Our target was the DhaL domain of D-erythrulose kinase from Mycolicibacterium smegmatis: RLVARAFDAMAEALADAEEELGRIDAVAGDGDHGRGMVKGSSAAREAAASALSEGAGQGSVLNAAGKAWAAKAGGTSGVLWGALLTALGARLGDTGRPDSSVIAAGVRDAYDALIRLGGAAPGDKTMLDAMLPFTEELERRVAQDESWQSAWRAAADVATEAARATADLRPKIGRARPLAERSVGTPDAGATSLALCARTVAD

We started from this 90-residue minibinder: SLSPVEQVVKALKAGDPKVSEKLGKLSLDELKEVGDIFIKELEEKPSISSDIIKAFKENFVSAVGKAKGKDGDKSDVRDVLLAMFFVINN

Predicted structure:
Amino acid sequence: RLVARAFDAMAEALADAEEELGRIDAVAGDGDHGRGMVKGSSAAREAAASALSEGAGQGSVLNAAGKAWAAKAGGTSGVLWGALLTALGARLGDTGRPDSSVIAAGVRDAYDALIRLGGAAPGDKTMLDAMLPFTEELERRVAQDESWQSAWRAAADVATEAARATADLRPKIGRARPLAERSVGTPDAGATSLALCARTVAD
Amino acid sequence: SLSPVEQVVKALKAGDPKVSEKLGKLSLDELKEVGDIFIKELEEKPSISSDIIKAFKENFVSAVGKAKGKDGDKSDVRDVLLAMFFVINN
């Protein structure tokens, strides 16, 4: 039930942000990030609802949503969000109500899955630049005995600030593309959308 | 010796995290051949819904069309293949 509300909230927030994410992405990319995130999150919302109606546990719901996101988004963000959701689901499992430490471990597992899947590192101007500060702040606050809800809100604020800070980064990829260098001054679209999703889940 | 396409297929079956780099070295014709192979793999998995397979096919056709356009940008083709790779292995 909480998982279904999270997917509904993310889909709505991404639909509202679609044009802005596309505009940010168009500076050094093809401008499709907003559309891809809407397609992916909408498909994930539907897959999560379907899995829940069949009685699936929360881990299986996250796995189904992740696969749908990966298939429907049509871009790199789909693979990354699929990996993120699948790793989180595996840690949370299908039985019981996960406590704060399990949720923080699941987020760490999701971050680790993104690292293993891609060739990017923090500082390369990608979603990792928001994901890592989010993960670290969540872990820090949970270790101090904060509820996961309070810790998540604070981590989302940290991720929002980190996403804005990517405006100062230059993509490290060694690309000769002039558009990649033009991205300085504009935040990374993937980091921005991740921070947005983290904030909307906190609500 | 293995062709570039066969090397990518071997990497898929081994779960090689550098598959993205290997895809980056392929021509559009080679990427289309990989796509045919990945779609067949998806079709053989009963756990993967027909809606997911349809989405991959549609996105792959669209990405290939973009790559044949004036810009010649193959990045969407590689992204769709990476998504297929992920779903095949999870």
């Amino acid at each position: 039930r909480l998982v279904a509300r999270a997917f509904d909230a993310m889909a709505e927030a991404l639909a509202d942000a679609e044009e802005e994410l596309g505009r940010i992405d168009a500076v050094a990319g093809d401008g499709d990030h907003g559309r891809g995130m809407v397609k992916g999150s909408s498909a994930a919302r539907e897959a999560a609802a379907s899995a829940l109606s069949e009685g699936a546990g929360q881990g299986s719901v996250l796995n189904a949503a992740g696969k749908a996101w990966a298939a429907k988004a049509g871009g790199t963000s789909g693979v990354l969000w699929g990996a993120l959701l699948t790793a989180l689901g595996a840690r949370l499992g299908d039985t019981g109500r996960p406590d704060s430490s399990v949720i923080a471990a699941g987020v760490r597992d999701a971050y680790d899955a993104l690292i293993r899947l891609g060739g990017a590192a923090p500082g390369d101007k990608t979603m990792l630049d928001a994901m890592l500060p989010f993960t670290e702040e969540l872990e820090r606050r949970v270790a101090q005995d904060e509820s996961w809800q309070s810790a998540w809100r604070a981590a989302a604020d940290v991720a929002t600030e980190a996403a804005r800070a990517t405006a100062d980064l230059r993509p490290k990829i060694g690309r000769a593309r002039p558009l990649a260098e033009r991205s300085v001054g504009t935040p990374d679209a993937g980091a921005t959308s991740l921070a947005l999703c983290a904030r909307t889940v906190a609500d | 010796s293995l062709s570039p396409v066969e090397q990518v297929v071997k990497a898929l079956k081994a779960g090689d995290p550098k598959v993205s780099e290997k895809l980056g070295k392929l021509s559009l014709d080679e990427l289309k051949e990989v796509g045919d192979i990945f779609i067949k793999e998806l079709e053989e998995k009963p756990s993967i819904s027909s809606d997911i397979i349809k989405a991959f096919k549609e996105n792959f056709v669209s990405a290939v069309g973009k790559a044949k356009g004036k810009d010649g940008d193959k990045s969407d083709v590689r992204d769709v293949l990476l998504a297929m790779f992920f779903v095949i292995n999870n």

Every structure and binding effect here was computed, and none was measured.

The binder rested on the target through its fourth and fifth helices. From helix 4, Ile52, Ala55 and Phe56 gathered around target Ala71, Asn59 hydrogen-bonded to that alanine's backbone, and Lys66 formed a salt bridge with target Asp30. From helix 5, Asp76 lay near the same aspartate, while Asp79 hydrogen-bonded to Thr76 in a target loop. Binder Leu82, Ala83 and Phe86 covered a helical patch made of target Ala70, Val79, Gly82, Ala83 and Thr86. The binder's last residue, Asn90, made a backbone hydrogen bond with target Lys67.

## Design 1

We began with three binder replacements: Ala55 to Phe, Asn59 to Asp and Phe86 to Asn. This variant was predicted to bind far less strongly than its parent sequence, the starting design. No reliable pose emerged. Crowding near target Ala71 or losing the binder's nonpolar ring at 86 could have contributed, but the effects were inseparable.

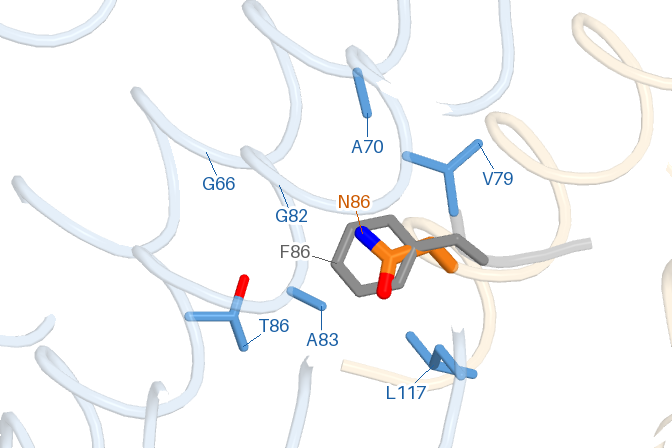
Phe86 to Asn, with the old side chain gray, the new one orange, and target residues including Ala70, Gly82, Ala83 and Thr86 blue. Each close-up shows one of several predicted models, with close polar atoms joined by dashes; the text counts only contacts that most of the models share.

## Design 2

Relative to the parent sequence, Asp76 to His, Ala83 to Trp and Asn90 to Gln made the modelled interaction far weaker. The binder could not be placed with confidence. Its Ala83 had sat against target Ala70, where there may have been no room for tryptophan.

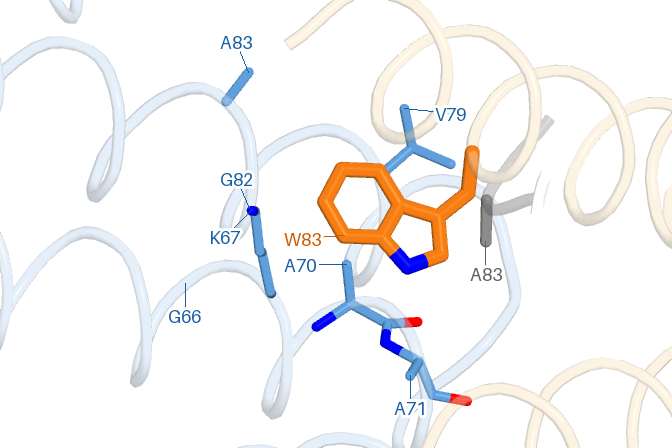
Ala83 to Trp, with target Gly66, Lys67, Ala70 and Val79.

## Design 3

After Asn90 to Trp alone, the binder was expected to lose affinity. The indole lay against target Ala83, Ala113 and Arg116, but the hydrogen bond with target Lys67 disappeared. Farther away, binder Lys66 lost its salt bridge and helix 4 changed contacts, suggesting that accommodating the large ring disturbed the wider fit.

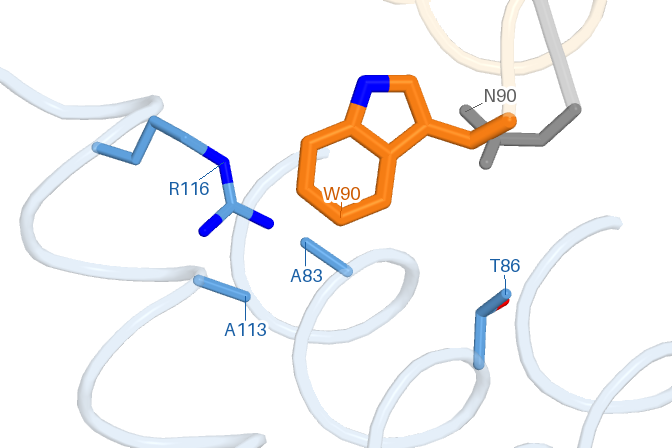
Asn90 to Trp, with target Ala83, Thr86, Ala113 and Arg116.

## Design 4

The variant carrying Pro17 to Leu, Asp76 to His and Val80 to His was computed to bind far less tightly. Binder Pro17 had only grazed target Arg116, and binder Val80 had no consistent partner. With the new pose uncertain, the contacts did not explain the loss.

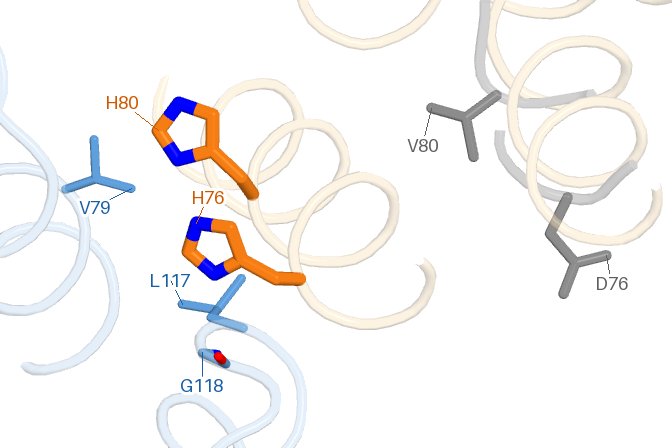
Asp76 to His and Val80 to His, with the old binder overlaid on the new pose beside target Val79, Leu117 and Gly118.

## Design 5

Against the parent sequence, Lys54 to Leu, Phe86 to Ile and Val87 to Phe gave far worse predicted binding, with no dependable pose. Binder Val87 had just brushed target Lys67 and Ala70, so a phenyl ring there might have collided with that helix. No individual replacement could be blamed, though.

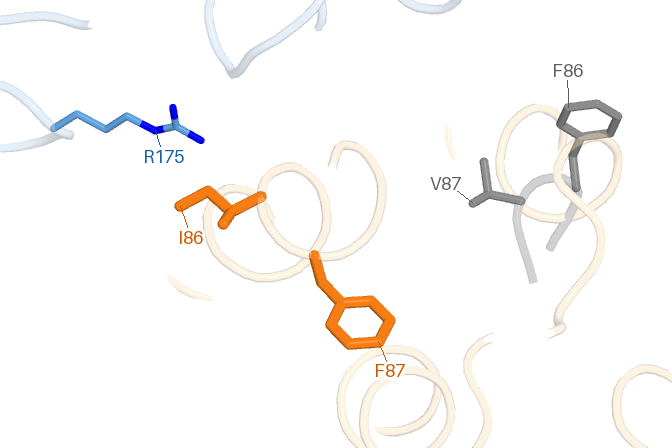
Phe86 to Ile and Val87 to Phe, with the old binder overlaid on the new pose beside target Arg175.

## Design 6

The Ala83 to Gly variant was predicted to bind far less strongly, and its placement became uncertain. All it removed was the methyl group that had rested on target Ala70. Glycine also favors helices much less than alanine does, so both packing and the stability of helix 5 may have suffered.

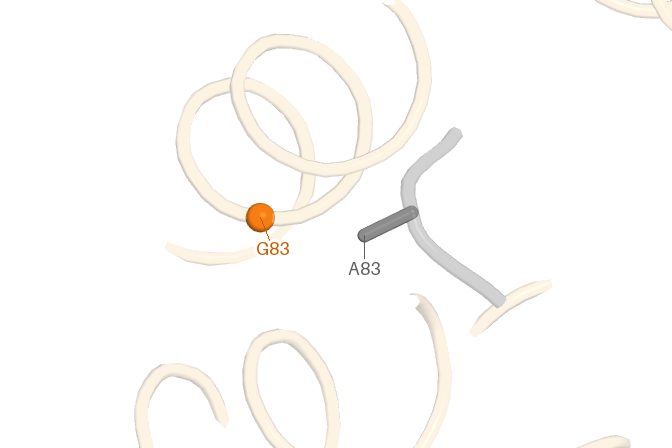
Ala83 to Gly, with the old binder overlaid on the new pose and no target residue near enough to draw.

## Design 7

Together, Pro17 to Phe, Lys22 to Leu and Asp51 to Ser made the modelled interaction slightly stronger. From helix 2, the phenylalanine reached target Leu117, whereas proline had only skimmed target Arg116. That nonpolar contact was a plausible contributor, since neither other new residue engaged the target consistently. All three replacements entered the parent sequence.

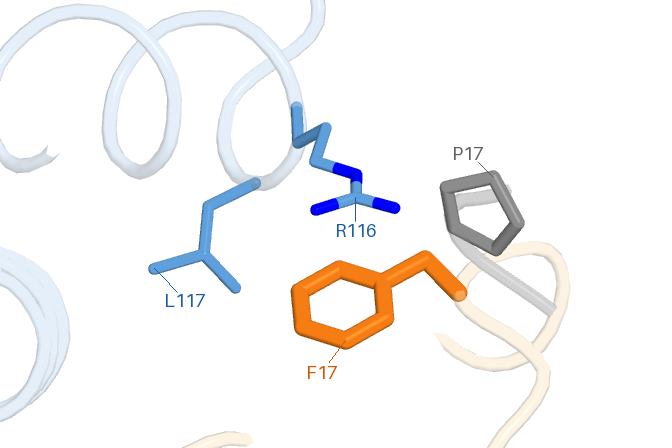
Pro17 to Phe, with target Arg116 and Leu117.

## Design 8

After Asn59 to Glu, Asp79 to Thr and Phe86 to Ser, the binder showed a large loss in predicted affinity. The glutamate gained a salt bridge with target Lys39 but gave up the bond to target Ala71's backbone. The threonine stayed against target Gly75 and Thr76 without aspartate's hydrogen bonds, and the serine hardly reached the helical patch. The new charge pair apparently could not compensate.

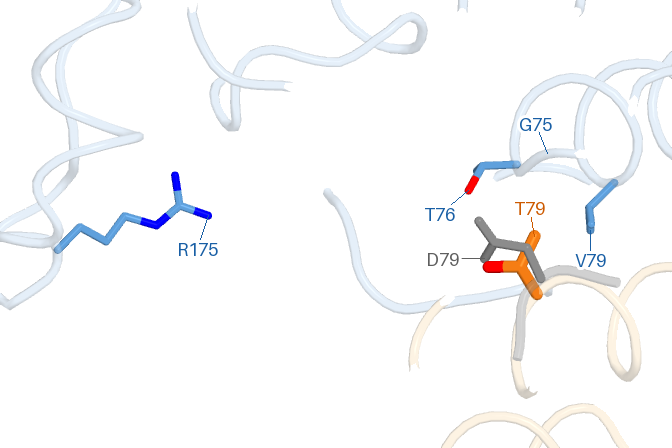
Asp79 to Thr, with target Gly75, Thr76, Val79 and Arg175.

## Design 9

With Ser49 to Asp, Ala55 to Ser and Val87 to Leu, the binder was computed to hold the target far less tightly. The aspartate had no steady partner, and the new serine scarcely met target Ala71 and Lys72. The leucine reached target Ala71 as well as Lys67, while binder Asn59 lost its hydrogen bond and binder Leu82 left target Val79. Extra bulk at 87 may have wedged the surfaces apart.

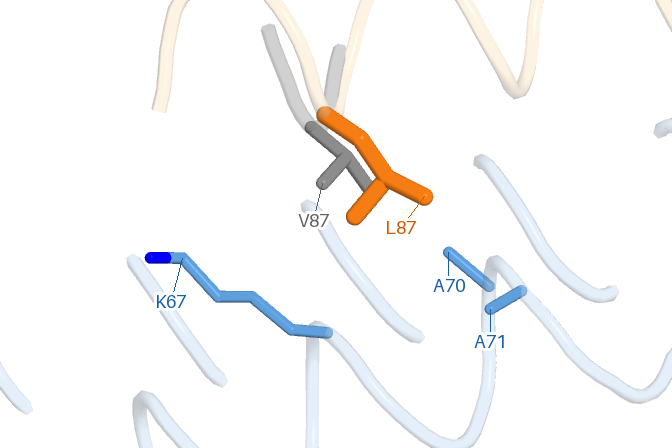
Val87 to Leu, with target Lys67, Ala70 and Ala71.

## Design 10

Compared with the parent sequence, Ile52 to Met, Ser75 to Tyr and Asp76 to Asn gave about equal predicted binding and were not kept. Methionine covered target Lys67 and Ala71 just as isoleucine had. Tyrosine exchanged a hydrogen bond to target Arg175 for packing. Asparagine hydrogen-bonded to target Asp30 and Arg175, replacing both a repulsion and a salt bridge, so the trades may have cancelled.

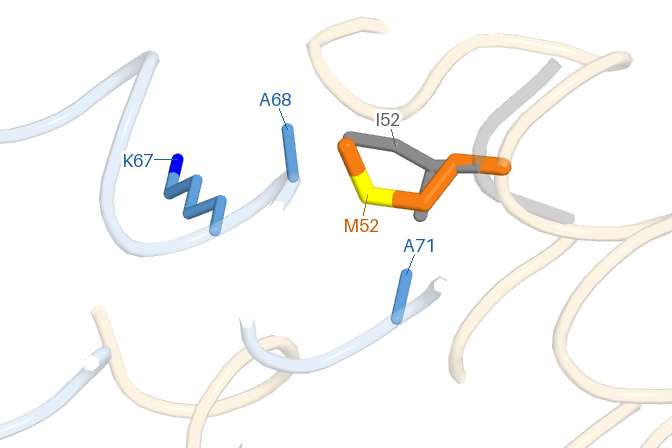
Ile52 to Met, with target Lys67, Ala68 and Ala71.

## Design 11

The variant with Phe56 to Leu, Ser75 to Gln and Asp76 to Trp was expected to bind less strongly. Leucine still met target Ala71, and tryptophan hydrogen-bonded to the backbone of target Gly74. However, binder positions 75 and 76 both released target Arg175, and binder Phe17 left target Leu117. These losses perhaps outweighed the new contacts.

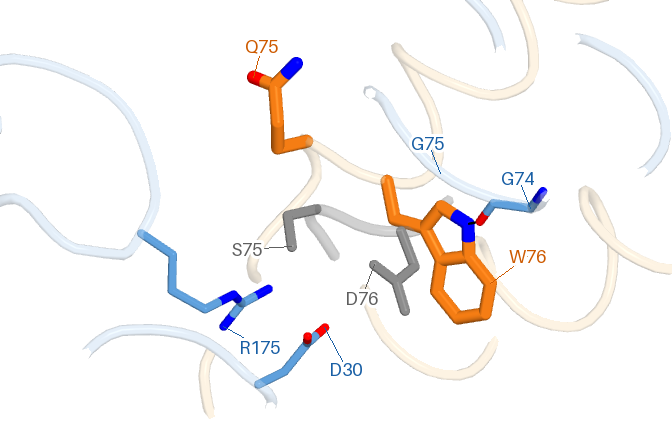
Asp76 to Trp and Ser75 to Gln, with target Asp30, Gly74, Gly75 and Arg175.

## Design 12

Ala14 to Ser left the modelled interaction about as strong as before. Neither side chain at this helix 1 position made lasting contact with the target, which probably explained the indifference. The parent sequence stayed.

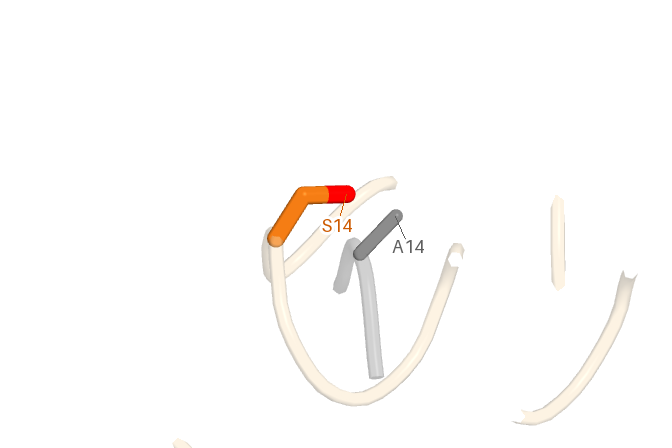
Ala14 to Ser, with no target residue near enough to draw.

## Design 13

After Phe17 to Thr, Lys66 to His and Val80 to Ser, predicted affinity fell. Threonine kept contact with target Leu117 and bonded to the backbone of target Arg116, while the serine found no regular partner. The likelier costs were the lost salt bridge from binder position 66 to target Asp30 and the reduced contact between binder Asp79 and target Thr76.

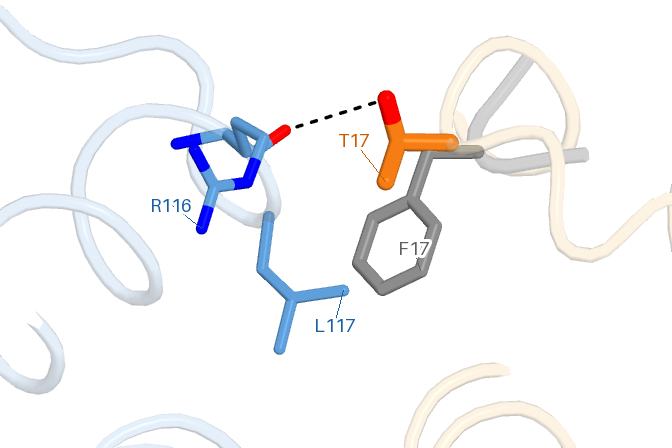
Phe17 to Thr, with target Arg116 and Leu117.

## Design 14

The variant carrying Lys18 to Asn, Gly24 to Ser and Ala55 to Ser was computed to bind about as tightly as the parent sequence, and was not retained. The first two positions lay off the interface. Binder Ser55 rested on target Ala71 and Lys72 much as alanine had, so serine seemed tolerable here, although helix 5 shed some contacts.

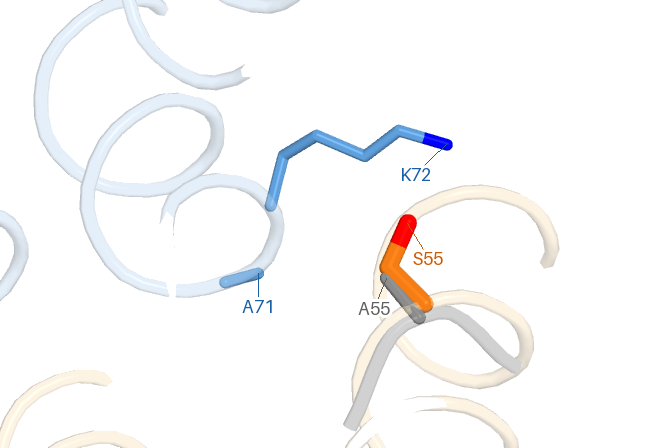
Ala55 to Ser, with target Ala71 and Lys72.

## Design 15

Versus the parent sequence, Ala55 to Asp was predicted to bind better. Aspartate preserved the packing against target Ala71 and Lys72 and added a salt bridge to that lysine, while binder Phe56 gained contact with target Ala70. A short acidic side chain apparently supplied a complementary charge without crowding. This replacement was carried forward.

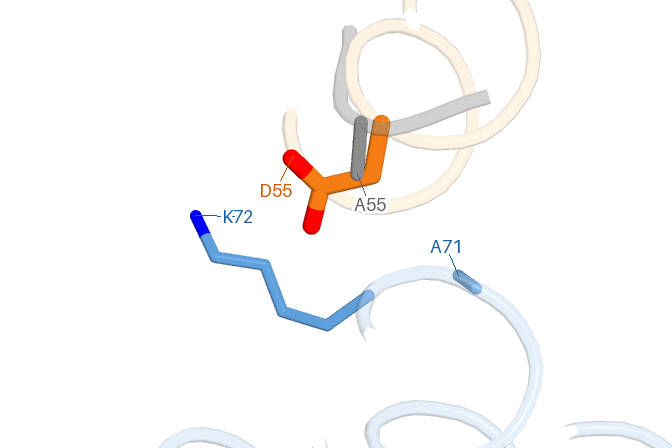
Ala55 to Asp, with target Ala71 and Lys72.

## Design 16

The variant with Ile52 to Asn, Asn59 to Ile and Asp79 to His was expected to bind far less strongly. The new asparagine lost contact with target Lys67, and isoleucine's side chain could not hydrogen-bond to the backbone of target Ala71 and Lys72. Histidine still bonded to target Thr76, but no longer to its backbone, and aspartate's salt bridge with target Arg175 vanished. Losing these polar links together plausibly loosened both helices.

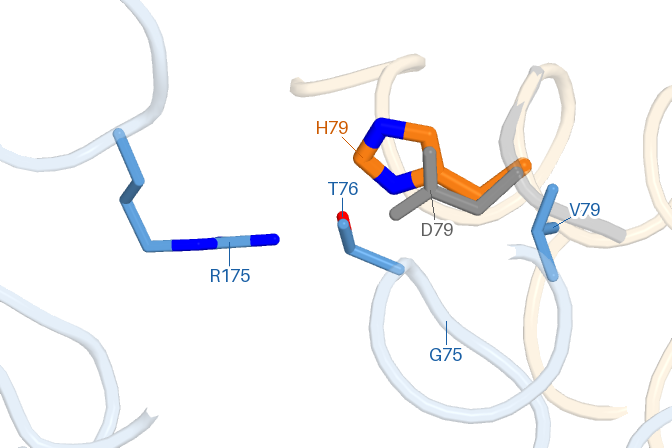
Asp79 to His, with target Gly75, Thr76, Val79 and Arg175.

## Design 17

Relative to the parent sequence, Glu30 to Asp, Asp55 to Ala and Phe86 to Ile made the modelled interaction far stronger, and all three were kept. The contacts did not explain why. Binder position 30 stayed off the interface, the return to alanine removed the salt bridge with target Lys72, and isoleucine covered target Gly82 and Ala83 but no longer Thr86. A compact hydrophobic side chain may have fitted that patch better, though this was never isolated, and the same replacement had fared badly with different companions in design 5.

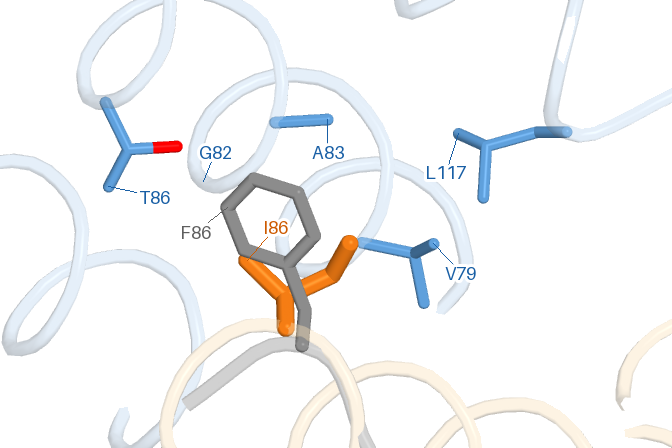
Phe86 to Ile, with target Val79, Gly82, Ala83, Thr86 and Leu117.

## Design 18

After Ser51 to Asp, Val80 to Gln and Asn90 to Glu, the binder lost predicted affinity. The aspartate paired with target Lys72 and the glutamate with target Lys67, while the glutamine only grazed target Gly74 and Gly75. Yet binder position 90 lost its backbone hydrogen bonds, and binder Asp79 lost its bond to target Thr76's backbone. Those may have mattered more than the added salt bridges.

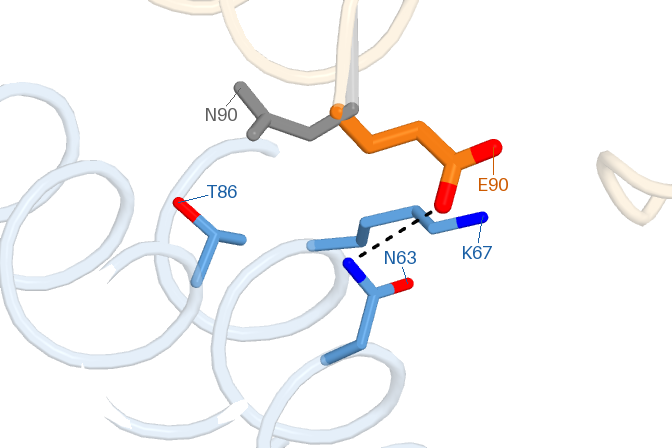
Asn90 to Glu, with target Asn63, Lys67 and Thr86.

## Design 19

With Ile86 to Asn alone, the binder was computed to hold the target less tightly. Asparagine hydrogen-bonded to target Thr86 and the backbone of target Gly82, but gave up isoleucine's packing on target Gly82 and Ala83. Since the side chains are similar in size, this suggested that the patch preferred a nonpolar partner, perhaps because an amide must shed water to sit there.

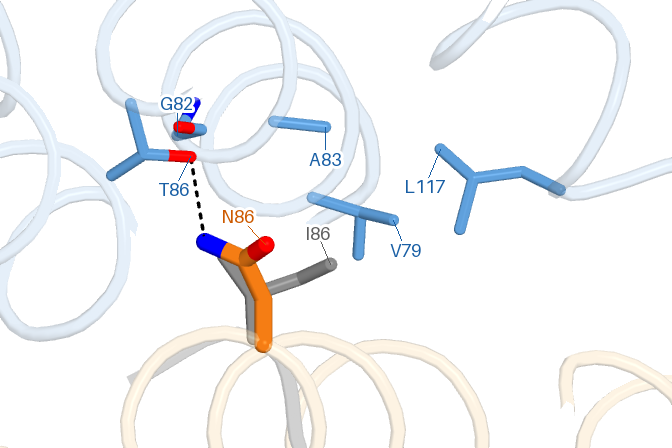
Ile86 to Asn, with target Val79, Gly82, Ala83, Thr86 and Leu117.

## What the predictions favored

The best overall was design 17: SLSPVEQVVKALKAGDFKVSELLGKLSLDDLKEVGDIFIKELEEKPSISSSIIKAFKENFVSAVGKAKGKDGDKSDVRDVLLAMFIVINN

It differed from the start by Pro17 to Phe, Lys22 to Leu, Glu30 to Asp, Asp51 to Ser and Phe86 to Ile. It was predicted to bind far better, with a confidently modelled interface.

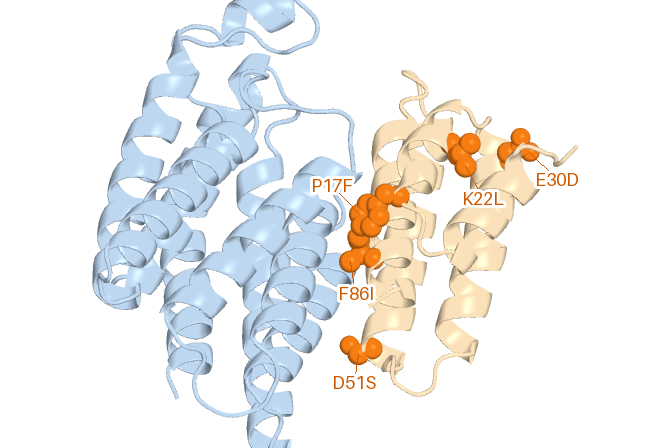
The final complex, with the target pale blue, the binder pale orange, and side chains that differ from the start as orange spheres.

The predictions favored a close nonpolar fit over the target's small helical residues. Binder Ile52 and Phe56 covered target Ala71, binder Leu82 met target Val79, binder Ala83 sat on target Ala70, and binder Ile86 covered target Gly82 and Ala83. At the edge, binder Phe17 reached target Leu117. Binder position 55 suited short side chains: aspartate helped on its own, although the best design had alanine.

Around that core, the favored designs kept their polar links: binder Asn59 to target Ala71's backbone, binder Lys66 to target Asp30, binder Asp79 to target Thr76, and binder Asn90 to target Asn63 and Lys67.

Single replacements in the binder argued against glycine at 83, asparagine at 86 and tryptophan at 90. Combined replacements warned, less directly, against bulk at 55, 83 and 87, and against gaining salt bridges at the expense of existing packing and backbone hydrogen bonds.